Side-chain substitutions in a minibinder against an Anoxynatronum DNA alkylation repair protein

Target sequence: MGKKILRCTIVPAEISLPSDILEIADILLMDQDDLVRKGYGWMLKAASEAHQQEIHDYVMKRKTEMPRTSLRYAIEKMPKELKAAAMEK

Starting binder sequence: QSFITVDVTEEEARIPIRFLEKLVERIKEKGLDTSKLEEAIEKAKQGSPEDFIDFFLYLLEYRKFLQ

Backbone model:
């Protein structure tokens, strides 16, 4: 109950449709609500497990506009090199 | 295991649910029927992550009302 959630992803890596997820992220990209920012960032993280390159490309395309909270969630599971690229430029 | 799992705090584990509830609230405030979205959220609260797939498909029908 309080310690560990074994299944935080609701868009399974094997069957996710990244274009739909990216459309939702674009709609919410500039949202001011912290919960919304965390939520779509988490959504991108979930999709990145099966579509890492597509999600990383999206983040790199939007990173100057994307809130840092959303960006950090989206790249959490990526290799260090991809994280560094997203965080810097 | 067929899904990706992470270790999170109890509050962080609720972020996906709270996020979806926030979006449903916005759509409902605009006067639209959110019953299918609400059903999907209730199933997700019961701990089955597979049920969120339907939510995202339904969510796109409301794309103009998410903000």
């Amino acid at each position: 109950m309080g310690k560990k959630i074994l299944r935080c992803t609701i868009v399974p890596a094997e069957i996710s449709l990244p274009s739909d997820i990216l459309e939702i992220a674009d709609i919410l990209l500039m949202d001011q609500d912290d919960l919304v920012r965390k939520g779509y960032g988490w959504m991108l993280k979930a999709a990145s497990e099966a579509h890492q390159q597509e999600i990383h490309d999206y983040v790199m395309k939007r990173k100057t506009e994307m809130p840092r909270t959303s960006l950090r969630y989206a790249i959490e599971k990526m290799p260090k090199e991809l994280k560094a690229a997203a965080m810097e430029k | 295991q067929s899904f990706i799992t992470v270790d999170v705090t109890e509050e962080e584990a609720r972020i996906p649910i709270r996020f979806l509830e926030k979006l449903v609230e916005r759509i409902k405030e605009k006067g639209l029927d959110t019953s299918k979205l609400e059903e999907a959220i209730e199933k997700a609260k019961q701990g089955s992550p597979e049920d969120f797939i339907d939510f995202f498909l339904y969510l796109l029908e409301y794309r103009k009302f998410l903000q």

The target, a DNA alkylation repair protein from Anoxynatronum or possibly one domain of it, presented a mostly helical site. Its nonpolar residues included L17, I21, I24, I27, L28, L35, V36, W42 and M43, alongside G39, Y40 and Y73 and the charged D20, E23, D31, D33 and K38. The 67-residue binder met this surface mainly through its first and third helices. Every structure described here, and every gain, loss or lack of change, was estimated by computation rather than measured. The starting binder served as the first working design.

The design V6I/I53V/R63Q scored far below the working design. Binder R63 had formed a salt bridge with target E23, which neutral glutamine cannot make, and I53 had rested against target P12 and I15. No reliable binding arrangement emerged, so the cause could not be traced.

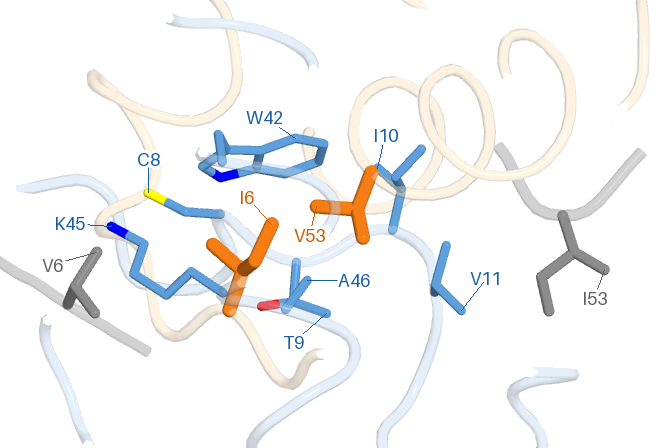
V6I and I53V laid onto the earlier pose near target C8, V11 and W42, with old side chains gray, new ones orange and target residues blue. Dashes in these pictures mark polar contacts in a single prediction; the text goes by what most predictions agree on, which may be fewer bonds.

P49V/F52V/F56I was predicted to be neutral. Binder F56 had contacted target V11, I21 and M43, whereas the smaller isoleucine only grazed M43. V52 picked up target T9 as position 49 loosened from it, which may have partly compensated.

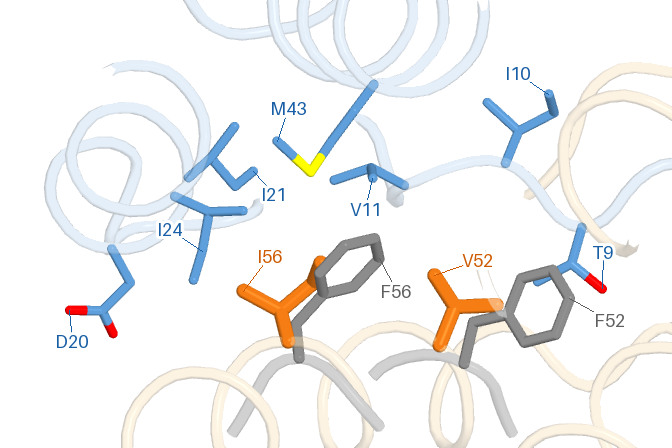
F56I and F52V beside target T9, V11, I21 and M43.

With F56Y/L60I/L66V, predicted binding was again essentially unchanged. The tyrosine kept target I21 but lost V11 and M43, I60 kept target D20 but lost I24, and V66 lay against target L28 instead of I27. These nonpolar contacts apparently allowed some rearrangement.

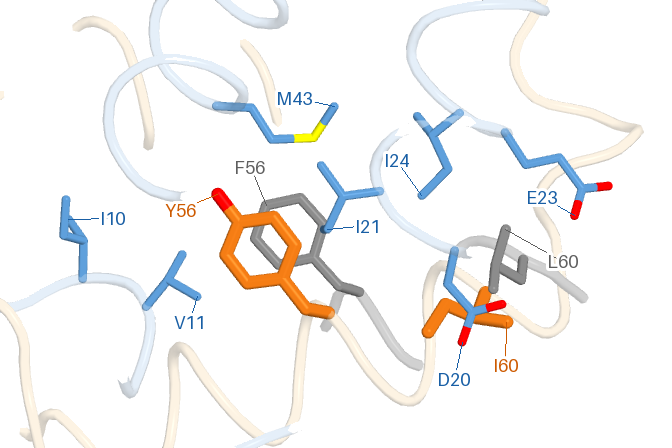
F56Y and L60I near target D20, I21, I24 and M43.

Q1N/F19N/L23I was predicted to be severely damaging, and the binder could not be placed with confidence. Binder F19 had lain across target L28, V36, G39 and Y40, with L23 also touching L28. Glycine leaves room for a broad ring on a helix surface, and a small polar asparagine would probably fill that space poorly.

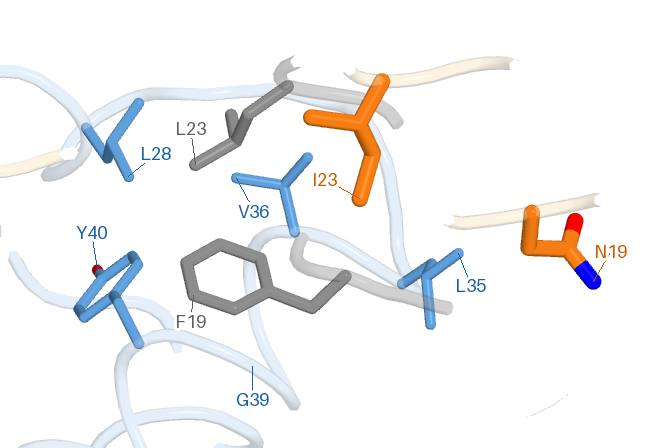
F19N and L23I superimposed on the earlier pose, with target L28, V36, G39 and Y40.

For A13E/F19Y/L57I, predicted binding fell sharply, again without a dependable model of the complex. Neither binder A13 nor L57 had steadily touched the target. This cast suspicion on the hydroxyl added at position 19, although the other substitutions could have disturbed the binder's fold.

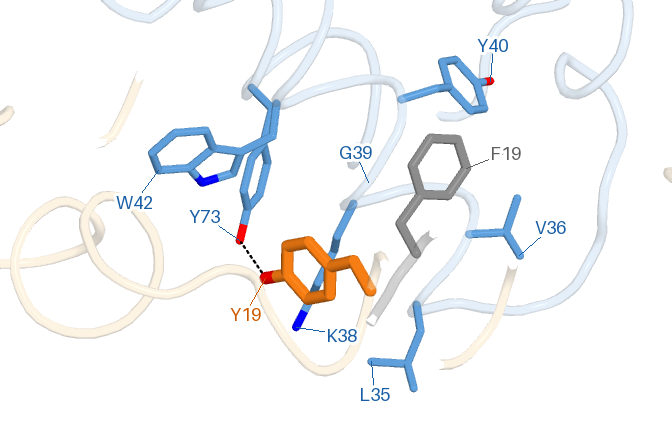
F19Y among target V36, G39, Y40 and W42.

The modelled interaction became much weaker with F19L/K22R/F56H, and the binder shifted. L19 retained target L28 and G39 but lost V36 and Y40, while the more polar H56 retained only target V11. Binder R22 kept the salt bridge to target D33 and added one to D31, which evidently did not offset the losses.

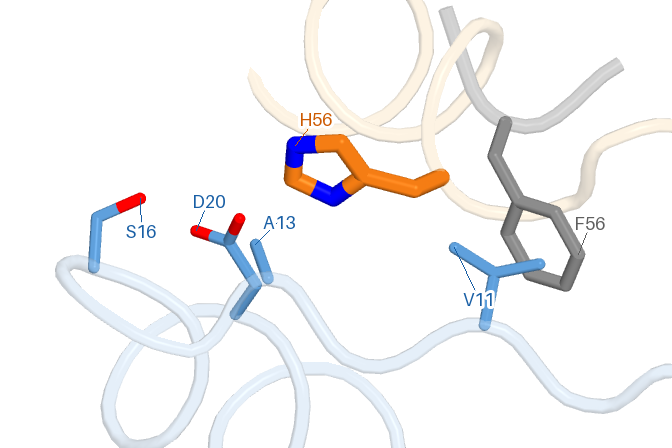
F56H near target V11, S16 and D20, with the old binder laid onto the new pose.

R18G/F52V/F56I was predicted to be tolerated. Glycine gave up most of the contact between binder R18 and target L35, while V52 met target T9 and I56 met D20 and M43. Neither the arginine nor the two rings appeared essential in this combination.

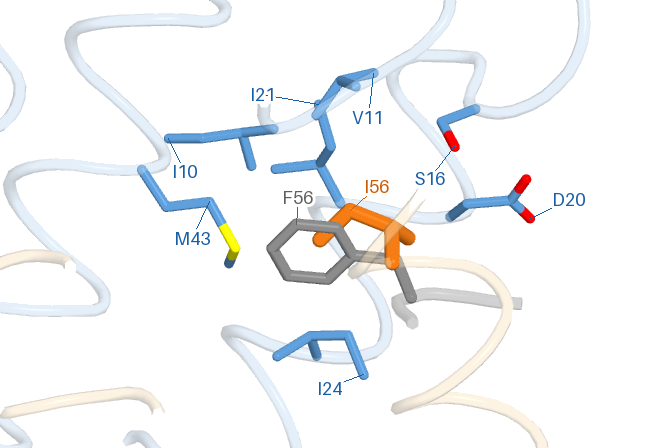
F56I beside target D20, I21 and M43.

T5Y/R26N/F52V scored well below the working design. Binder Y5 touched target R7 as threonine had, but N26 exchanged the salt bridge to target D31 for contacts with I27 and L28. The binder moved, and its F19 lost target V36. Since F52V had appeared in neutral designs, the lost charge pair was a plausible cause, though T5Y could not be excluded.

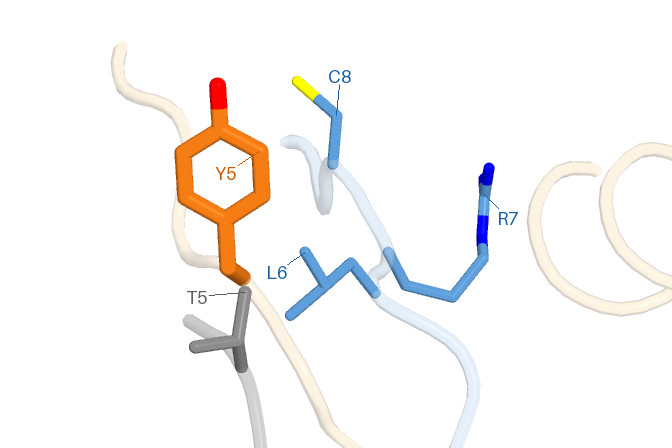
T5Y next to target L6, R7 and C8.

V6A/I53L/L60I was predicted to be beneficial and became the working design. Binder L53 contacted target L17 in place of P12 and I15, and I60 added target E23 to D20 and I24. Binder R63 also reached target I27, while position 6 remained marginal. The third helix may have fitted better, but L60I had also occurred in a neutral design, and no substitution could be credited alone.

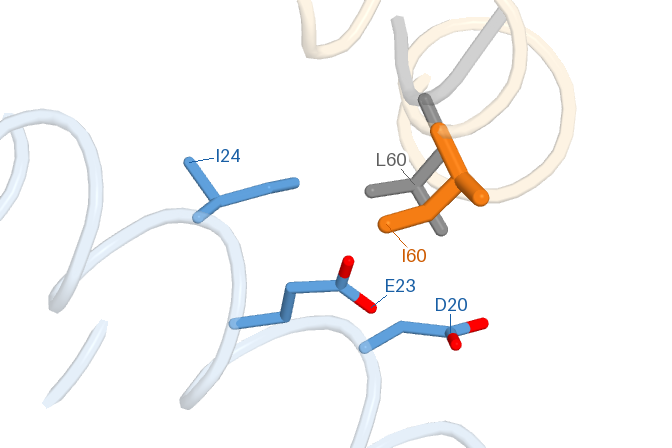
L60I against target D20, E23 and I24.

Introducing F3Y/I4L/D7E into this new background left predicted binding about the same. Binder position 3 had no steady contact before or after, L4 only brushed target E49, and E7 lost the contact aspartate had made with target I5. This loop seemed to contribute little.

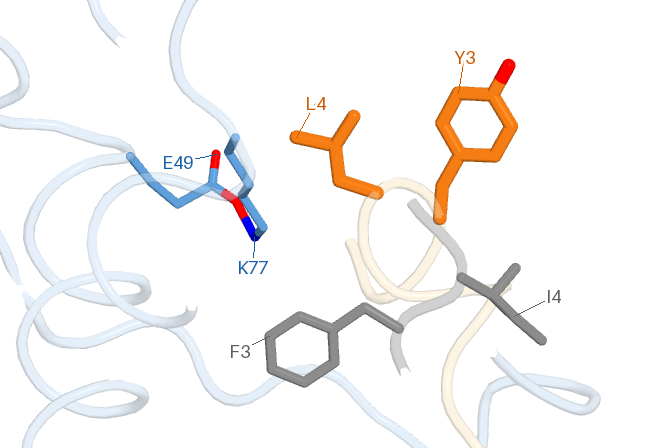
F3Y and I4L with target E49 and K77, the old binder overlaid on the new pose.

V8M/E12D/P16M was predicted to be neutral. Binder M8 kept a backbone hydrogen bond to target L6, all three new side chains touched target W42, and D12 formed a salt bridge with target K45. Binder F19 lost target Y40 and I60 lost E23, however, perhaps cancelling the gains.

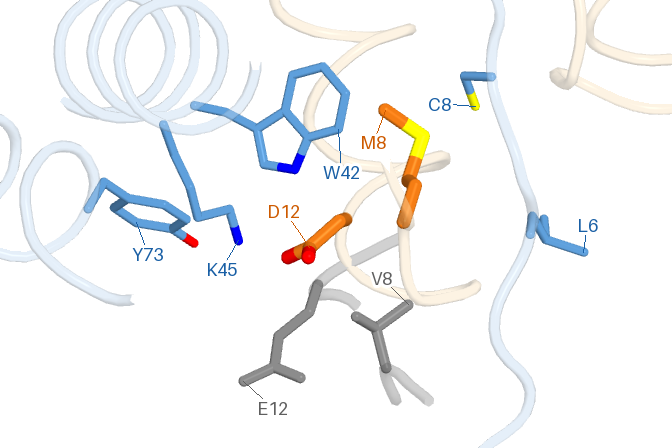
V8M and E12D near target C8, W42 and K45, with the old binder placed on the new pose.

R18K/K22Y/P49R greatly reduced predicted binding. Binder K18 still touched target L35, but Y22 lay against target D33 and V36 without lysine's salt bridge. R49 largely left target T9, and binder F56 lost I21 and M43. Removing the positive charge facing D33 was one plausible contributor.

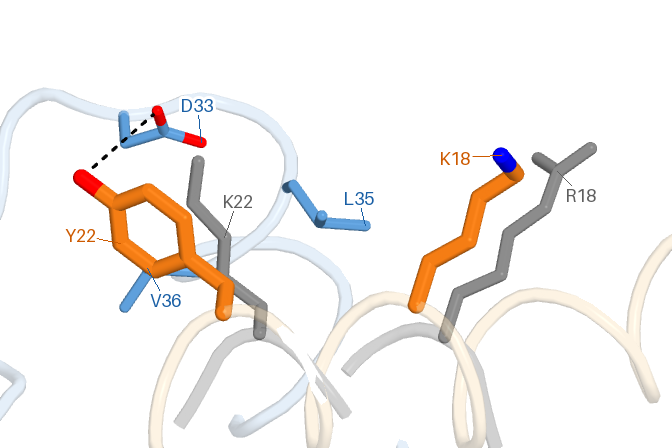
K22Y and R18K facing target D33, L35 and V36.

A13Y/E50R/L59Y was predicted to be strongly deleterious. Binder Y59 touched target I24 as leucine had, Y13 gained contact with target L6 and C8, and position 50 stayed off the interface. These contacts did not explain the decline.

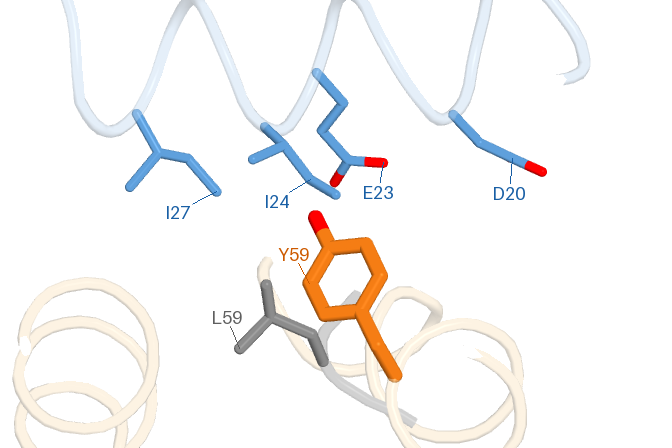
L59Y near target E23, I24 and I27.

Under V8Y/F19Y/R63N, the modelled interaction weakened greatly and the binder changed position. Y19 hydrogen-bonded to target Y73 but left L28, V36 and Y40, suggesting that its hydroxyl suited the original nonpolar patch poorly. N63 lost the salt bridge to target E23, and binder I60 lost E23 and I24. New contacts from Y8 to target C8 and K45 did not make up the difference.

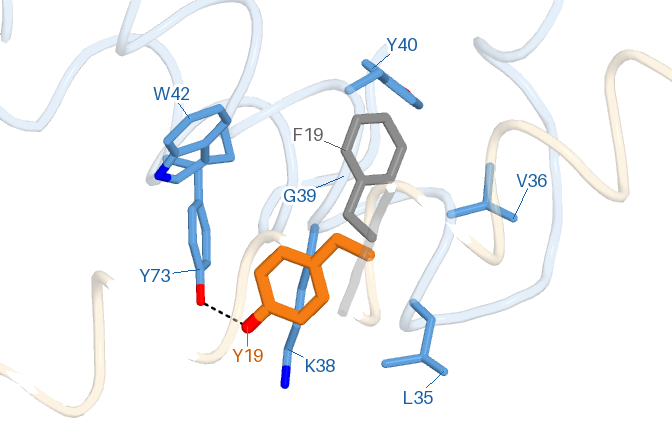
F19Y with target L35, K38, G39 and Y73.

V8M/E12D/I15L scored above the working design and replaced it. Binder L15 touched target K38 and Y73 as isoleucine had, while M8 and D12 made no steady contacts. The binder shifted, bringing F19 against target W42 and M43 as well, and K22 against target L35. The earlier neutral result for V8M/E12D/P16M pointed to I15L, whose different branching may have let the helix settle better, although P16M could have masked a benefit from the shared pair.

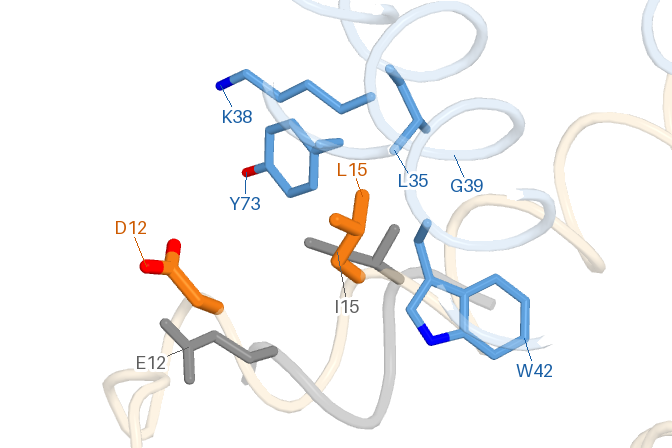
I15L and E12D near target K38, W42 and Y73.

L57F/L59P/L66A was predicted to be highly damaging and yielded no trustworthy placement. Binder L59 had contacted target I24, whereas L57 and L66 had made little or no contact. Proline lacks a backbone amide hydrogen and probably disrupted the third helix.

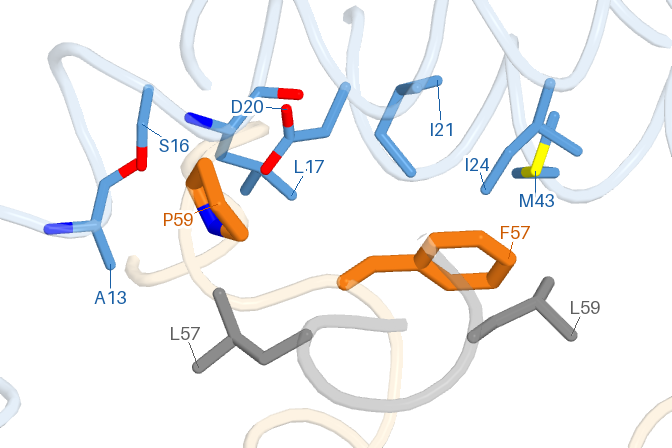
L57F and L59P laid onto the earlier pose, with target L17, I21 and I24.

The best design therefore carried V6A/V8M/E12D/I15L/I53L/L60I. It scored far above the starting binder, and its interface was modelled with confidence.

Final binder sequence: QSFITADMTEEDARLPIRFLEKLVERIKEKGLDTSKLEEAIEKAKQGSPEDFLDFFLYLIEYRKFLQ

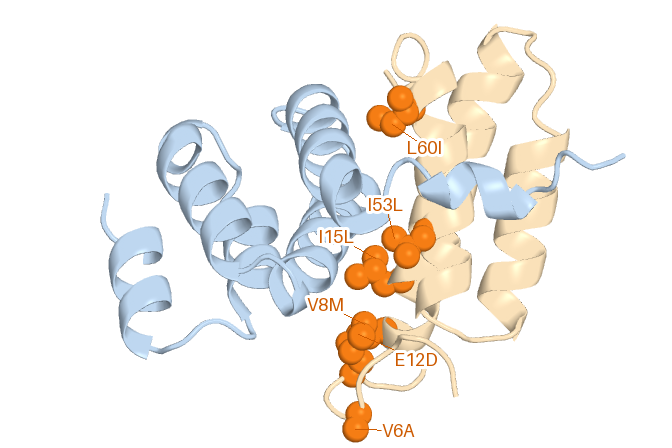
The whole final complex, with the target pale blue, the binder pale orange and side chains that differ from the start as orange spheres.

Overall, the predictions favored a nonpolar centre built around binder F19, spanning target L28, V36, G39, Y40, W42 and M43. Every design that replaced this phenylalanine, whether with asparagine, leucine or tyrosine, scored far lower, though each carried other substitutions. Around it they favored binder L15 against target K38 and Y73, L53 against L17, and L59 and I60 against I24. Position 56 accepted phenylalanine, isoleucine or tyrosine, while position 18 and the N-terminal loop tolerated some change.

The predictions also favored positive side chains opposite the target's acidic residues, with binder K22 facing D33, R26 facing D31 and R63 facing E23. They argued against neutralizing these charges, adding polarity at position 19, placing proline within the third helix, or trading central contacts for peripheral ones.